Q: What surface of the target does the binder cover?

A: The target is bacterial 6-carboxy-5,6,7,8-tetrahydropterin synthase. The binder, a nanobody, covers helices that mix hydrophobic and polar side chains, plus nearby strands and loops.

Q: The target sequence is: MKKRLTKIELFKQAMNFSAGHFTIFSDSERENLHGHSFSVYVMFEAEVTNNGMTFDYGIYKEIILNICQFLDEVFLLPLKNPYLKIEEFDEYIYALFNGGKEKIPFLKRDVKLLPVRNITVEELSHWFLQQLLVNVQENQEHLIQTIEVKIFSGPGQSGSSFWSKK

The starting nanobody is: EVQLVESGGGVVQPGGSLRLSCAASGFTLSFALMYWYRQAAGIERELIATIANDGDTSYVDSVKGRFTISRDNSENTMYLQMNSLRAEDTGLYYCARDVFTGREYIYWGQGTLVTVSS

Folding the sequences together gives this model.
């Protein structure tokens, strides 16, 4: 008997985070500091069991909200960008750009360093997806076939990352 | 029960080396995004190195080229190899993982003390 697939979509209004960032284009070009209210959409494609159920997606609603809260009200900086150096001194993090000609100071409490290449919807959706996958693997969610994380930087502008079971 | 236990800290001369270990129990370390943090006296903890579940690593600039994060999945243990140690590397070193299933977003070990002094 073929197993039927279904999509479970999680896109609640509370699944958002406000964060500052800038995109880096080259060794000498970046955006000015600014921010977005980012919105998060998550979709799980999963097998439906003979009992007409999938998995406990309510757990993942909580995890998504917690990740959003972790990213909320901070300035995001990328650890893996080749053009940005991160230096710490006392209570400050300094972002150095353009060969050190530009030095942007932040209080440590106002910054989250992410192990990503750039603070873009492409990289944020990938990082977010990786956090979900940790939980999927630890919970042994064998019914989940695909996951999509889509992050909107504003209405009509988004980036997605996808995972598929092999 | 999730546990992270750091070891390998000690007193070392400038230019010396130390290898820290983080033994994990209660979860499979290779599934997690793992971190090393350090804390000097009177300062907030700072992230210094990460290792992703696929083995990809990242470092803050102050330790690049001197520190290497790694793991041994068969021993469920993460490591930090610290070379060319400097006085400013002195501090309490913690391993950590992200935890988004409860109120705490980062789970910490107890820490191991590294002192770099002549």
């Amino acid at each position: 008997m073929k197993k039927r697939l279904t999509k479970i979509e999680l896109f609640k209004q509370a699944m958002n985070f406000s964060a500052g960032h800038f995109t880096i284009f080259s060794d000498s070009e970046r955006e000015n500091l600014h921010g977005h209210s980012f919105s998060v959409y998550v979709m799980f494609e999963a097998e439906v069991t003979n009992n007409g159920m999938t998995f406990d997606y309510g757990i993942y609603k909580e995890i998504i909200l917690n990740i959003c809260q972790f990213l909320d009200e901070v300035f995001l900086l990328p650890l893996k960008n080749p053009y940005l150096k991160i230096e710490e001194f006392d209570e400050y993090i300094y972002a150095l750009f353009n060969g050190g000609k530009e030095k942007i100071p932040f209080l440590k409490r106002d910054v989250k360093l992410l192990p990503v290449r750039n603070i873009t919807v492409e990289e944020l959706s990938h990082w977010f997806l990786q956090q979900l996958l940790v939980n999927v693997q630890e919970n042994q969610e064998h019914l989940i076939q695909t996951i999509e994380v889509k992050i909107f930087s504003g209405p009509g502008q988004s980036g997605s990352s996808f995972w598929s079971k092999k | 029960e999730v546990q992270l236990v750091e070891s390998g800290g000690g007193v070392v001369q400038p230019g010396g080396s130390l290898r820290l270990s983080c033994a994990a129990s209660g979860f499979t370390l290779s599934f997690a995004l793992m971190y090393w943090y350090r804390q000097a006296a009177g300062i907030e903890r700072e992230l210094i190195a990460t290792i992703a579940n696929d083995g990809d690593t990242s470092y803050v600039d102050s330790v690049k080229g001197r520190f290497t994060i790694s793991r041994d999945n068969s021993e469920n243990t993460m490591y930090l190899q610290m070379n060319s140690l400097r006085a400013e590397d002195t501090g309490l070193y913690y391993c950590a993982r992200d935890v988004f299933t409860g109120r705490e977003y980062i789970y910490w070990g107890q820490g191991t003390l590294v002192t770099v002094s002549s």

How are mutants compared?

A: Each is set against the parent, the best design so far. All structures and effects on binding are computed, not measured. Numbering runs sequentially along each chain, without an antibody scheme.

Q: Binder Asn53 grazes target Gln130. Phe100, in CDR3, rests against target Asn66, Ile67, Phe70 and Gln131, its backbone hydrogen-bonded to Asn66. Does N53G with F100Y improve binding?

A: No, predicted binding declines sharply, and no reliable pose emerges. The hydroxyl may be costly to bury, or glycine may loosen CDR2.

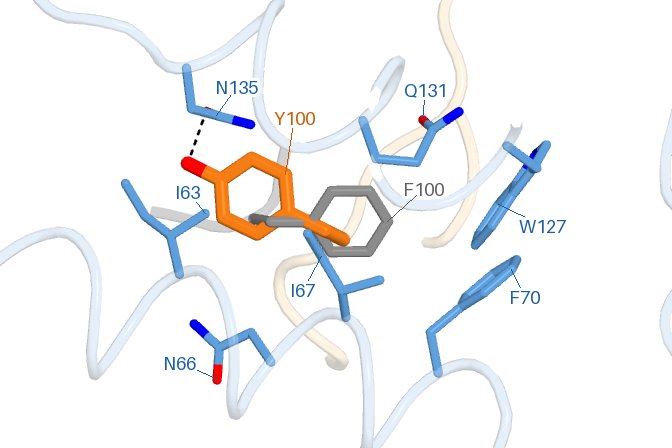
F100Y, with the old side chain gray and the new orange, among blue target residues including Asn66, Ile67 and Phe70. These views use one predicted model apiece and draw its polar contacts as dashes; the discussion ignores those that don't recur across predictions.

Q: Binder Leu33 lightly brushes target Trp127, Gln131 and Val134. Does L33R, with F100W at that same aromatic contact, destabilize the association?

A: Yes, the modelled association is far less stable, with no clear placement. Tryptophan may be too bulky, or arginine may be unsuited to partly hydrophobic surroundings.

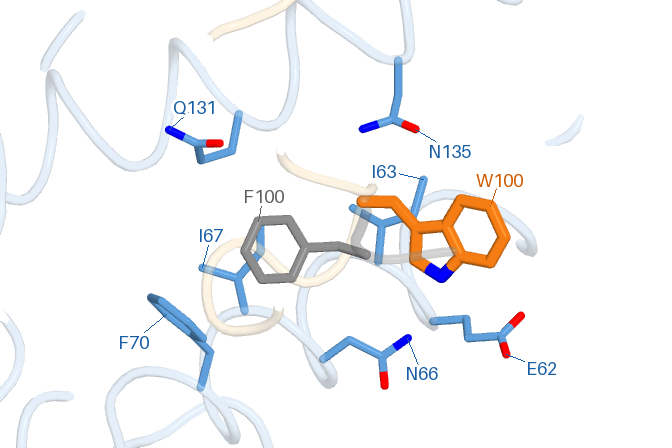
F100W, overlaid on the parent's pose, near target Ile63, Asn66, Ile67 and Phe70.

Q: Binder Phe100 and Ile106 both lean on target Phe70. What do F100L and I106S do to binding?

A: They greatly weaken predicted binding and leave the pose uncertain. Both shrink side chains, plausibly stripping hydrophobic cover from Phe70.

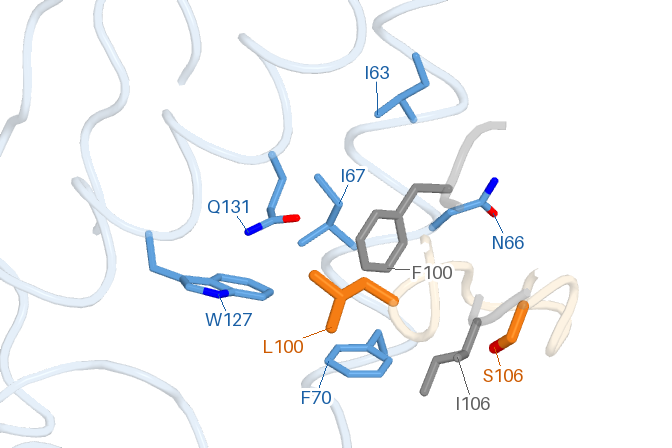
F100L and I106S, overlaid on the parent's pose, with target Ile67, Phe70 and Trp127.

Q: Binder Ala32 just reaches target Val134, and Gly102 makes a backbone hydrogen bond to target Asn66. Can I order A32V with G102S without losing binding?

A: Yes, binding is expected to improve, and this becomes the parent. Val32 settles against Val134, while Ser102 keeps the backbone bond. Binder Leu33 also gains contact with target Pro115, and Phe100 with target Trp127. Snugger hydrophobic packing may explain the gain, though neither mutation is tested alone.

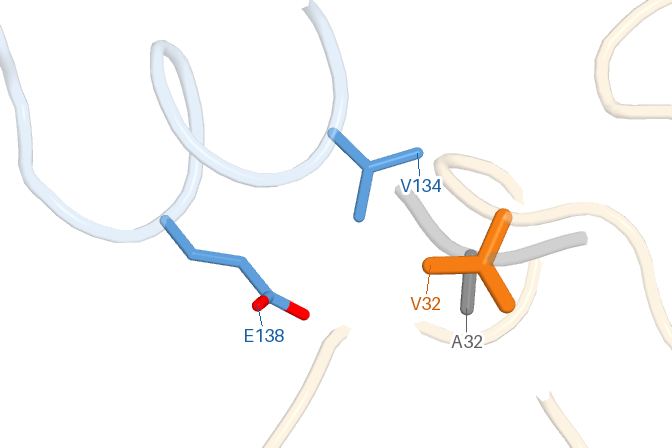
A32V beside target Val134 and Glu138.

Q: With binder Leu33 now on target Pro115 and Ser102 bonded to target Asn66, does L33D with S102F improve on the parent?

A: No, computed binding falls steeply, without a dependable pose. Aspartate puts charge at a nonpolar contact, and phenylalanine may crowd CDR3.

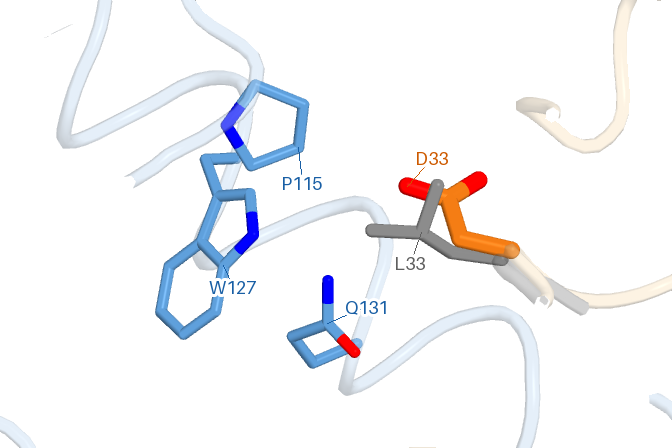
L33D, overlaid on the parent's pose, near target Pro115, Trp127 and Gln131.

Q: Binder Ser58 touches target Leu79 and Lys80. Tyr105 lies against target Asn66, Gln69 and Phe70, hydrogen-bonding to Gln69. Do S58N and Y105L make the complex less stable?

A: Yes, much less stable in the prediction, and its geometry is unresolved. Leucine may be a poor substitute for the broad ring, although asparagine could contribute.

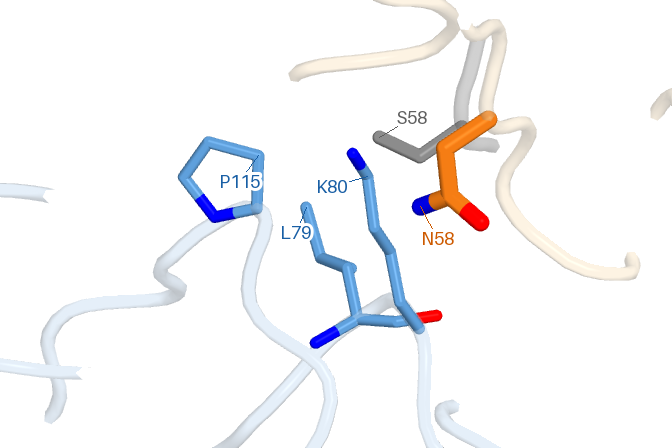
S58N with target Leu79, Lys80 and Pro115.

Q: Binder Leu29 has no consistent target contact, and Asp98 skims target Trp127 and Gln131. What do L29S and D98E do?

A: They markedly weaken predicted binding. Ser29 meets target Val134 and hydrogen-bonds to Gln137 and Glu138, its CDR1 neighbours gain contacts, and Glu98 reaches target Phe70. However, binder Val32, Ile43 and Tyr105 lose their packing against target Val134, Asp90 and Gln69, respectively. The interface seems to rearrange at a cost the new contacts cannot repay.

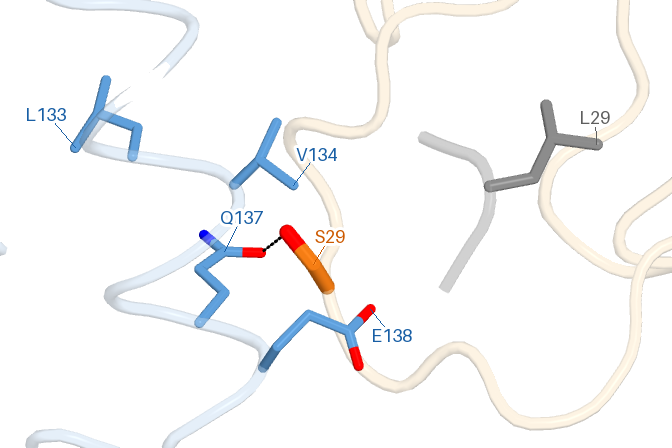
L29S, with the parent overlaid on the mutant's pose, near target Val134, Gln137 and Glu138.

Q: Binder Arg97 forms a salt bridge with target Glu138, while Ile106 has no persistent contact in this parent. Is R97T with I106F safe to order?

A: No, expect a large drop in binding. No trustworthy pose appears, but threonine cannot supply the bridging charge, and the added ring might clash.

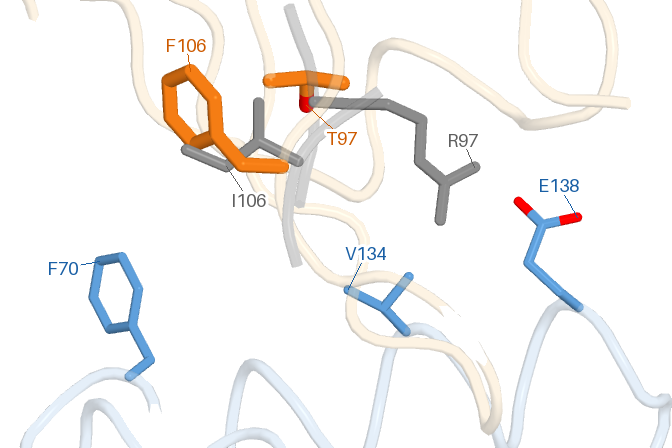
R97T and I106F with target Phe70, Val134 and Glu138.

Q: Binder Asp98 only skirts target Trp127 and Gln131, while Tyr105 hydrogen-bonds to target Gln69. Does D98H with Y105F improve binding?

A: Yes, predicted binding improves, and both mutations join the parent. His98 nestles against target Phe70 and Trp127. Phe105 keeps the ring's contacts with target Asn66, Gln69 and Phe70 without the hydrogen bond. A bond between the backbones of binder Asp61 and target Ile86 also goes. Histidine probably suits aromatic neighbours better than aspartate does, but the credit belongs to the pair.

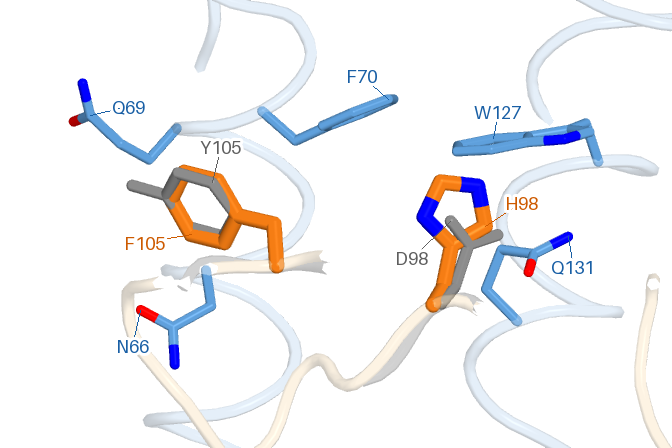
Y105F and D98H with target Asn66, Gln69, Phe70 and Trp127.

Q: Binder Asp56 forms a salt bridge with target Lys80, and Phe100 still sits against target Ile67 and Phe70. Do D56S and F100L destabilize the association?

A: Yes, computed stability drops severely, with no convincing pose. Losing the charge pair, the ring or both could be responsible.

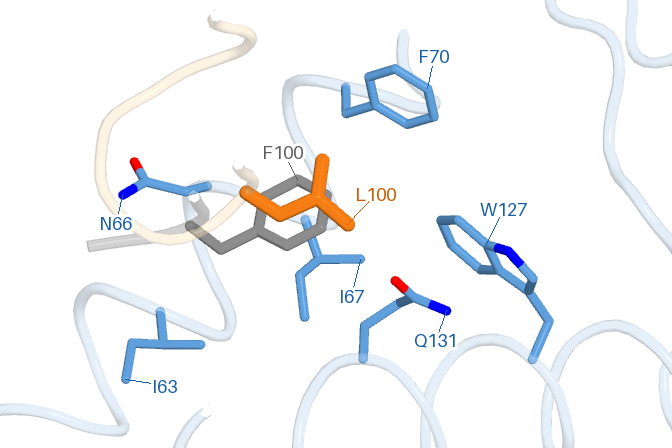
F100L among target Asn66, Ile67, Phe70 and Gln131.

Q: Binder Val32 contacts target Val134, and His98 contacts target Phe70 and Trp127. What do V32K and H98N do to binding?

A: They weaken it greatly in the model. Lys32 still touches Val134 and pairs with target Glu138, but binder Arg97 loses that bridge. Asn98 scarcely reaches the aromatic residues. The mutant apparently trades one salt bridge for another while giving up packing.

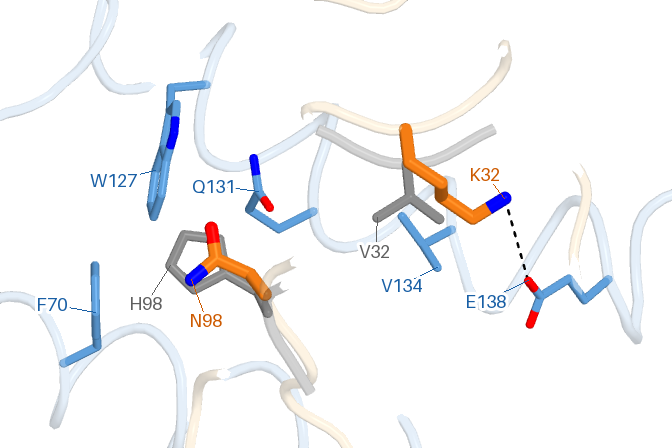
H98N and V32K with target Phe70, Trp127, Val134 and Glu138.

Q: Binder Leu33 rests on target Pro115, and Arg97 pairs with target Glu138. Can I order L33H with R97N without worry?

A: No, binding is predicted to fall heavily, and the placement is unclear. Removing the charge and making a hydrophobic contact more polar could each hurt.

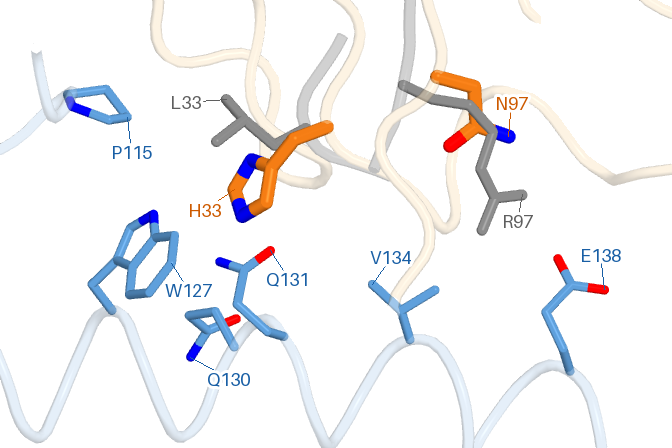
L33H and R97N with target Pro115, Trp127 and Glu138.

Q: Binder Leu29 lacks a steady target partner, and Ser58 touches target Lys80. Does L29I with S58N bind better than the parent?

A: No, predicted binding declines. Ile29 remains unengaged and Asn58 still touches Lys80, but binder Thr50 loses its packing against target Pro115, as does His98 against target Trp127. The local contacts do not explain these shifts.

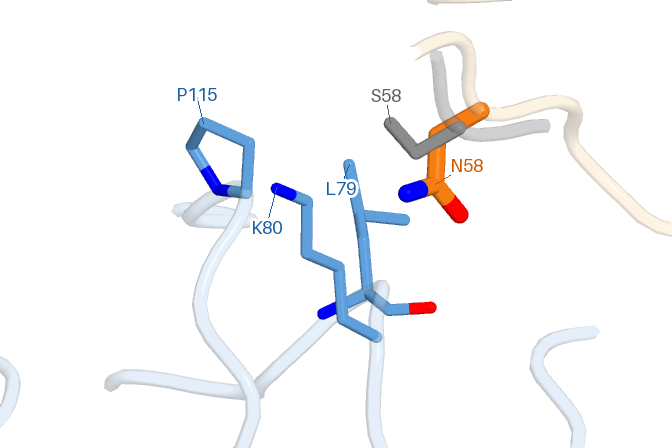
S58N beside target Leu79, Lys80 and Pro115.

Q: Binder Phe31 lies on target Gln137, and Arg103 grazes target Asn66. Do F31E and R103I make the association less stable?

A: Yes, far less stable as modelled. Both new residues keep those contacts, but binder Leu33 and His98 lose packing against target Pro115 and Trp127, respectively. The backbone bond of binder Phe100 switches from target Asn66 to Asn135, with Thr101 bonding to Asn66 instead. The added negative character may unsettle the fit.

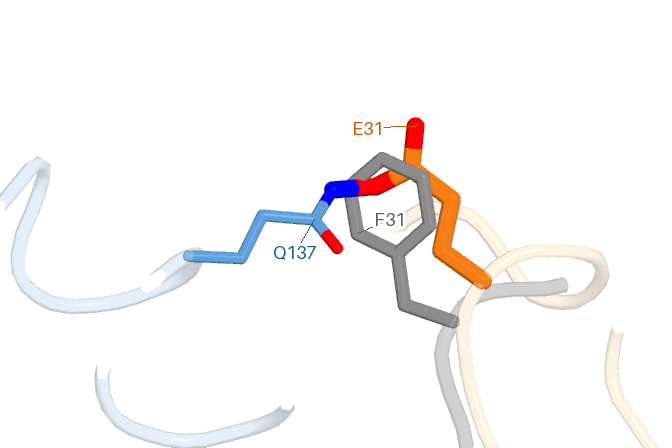
F31E next to target Gln137.

Q: Binder Arg97 bridges to target Glu138, and Phe100 covers target Ile67 and Phe70. What do R97N and F100V do?

A: They sharply weaken predicted binding, leaving no credible pose. Asparagine lacks the charge, and valine is probably too short to replace the ring.

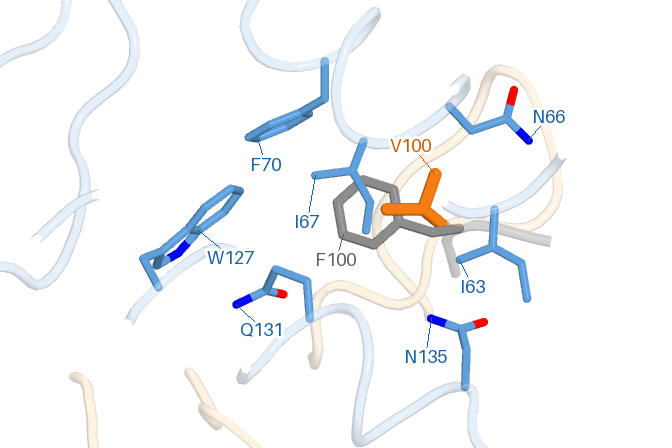
F100V among target Asn66, Ile67, Phe70 and Gln131.

Q: Which design is best overall?

A: The one carrying A32V, D98H, G102S and Y105F. It is predicted to bind far better than the start, with a confidently modelled interface.

Its sequence is: EVQLVESGGGVVQPGGSLRLSCAASGFTLSFVLMYWYRQAAGIERELIATIANDGDTSYVDSVKGRFTISRDNSENTMYLQMNSLRAEDTGLYYCARHVFTSREFIYWGQGTLVTVSS

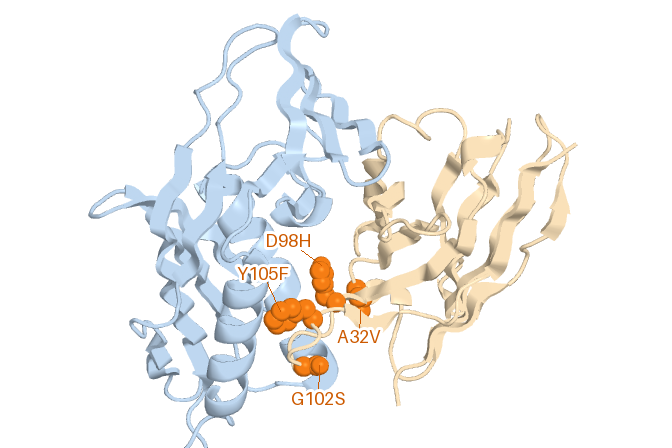
The final complex, with the target pale blue, the binder pale orange and the mutated side chains as orange spheres.

Q: What does this target want from a binder?

A: The predictions favor CDR3 rings around target Phe70: His98, Phe100 and Phe105, the last needing no hydroxyl. They favor hydrophobic Val32 and Leu33 against target Val134 and Pro115, and salt bridges from binder Arg97 and Asp56 to target Glu138 and Lys80.

They disfavor mutants that replace binder Phe100 or Leu29, remove either bridge, put asparagine at 58, or bring charged or polar side chains to positions 31 through 33. Because all mutations come in pairs, each single-position preference remains an inference.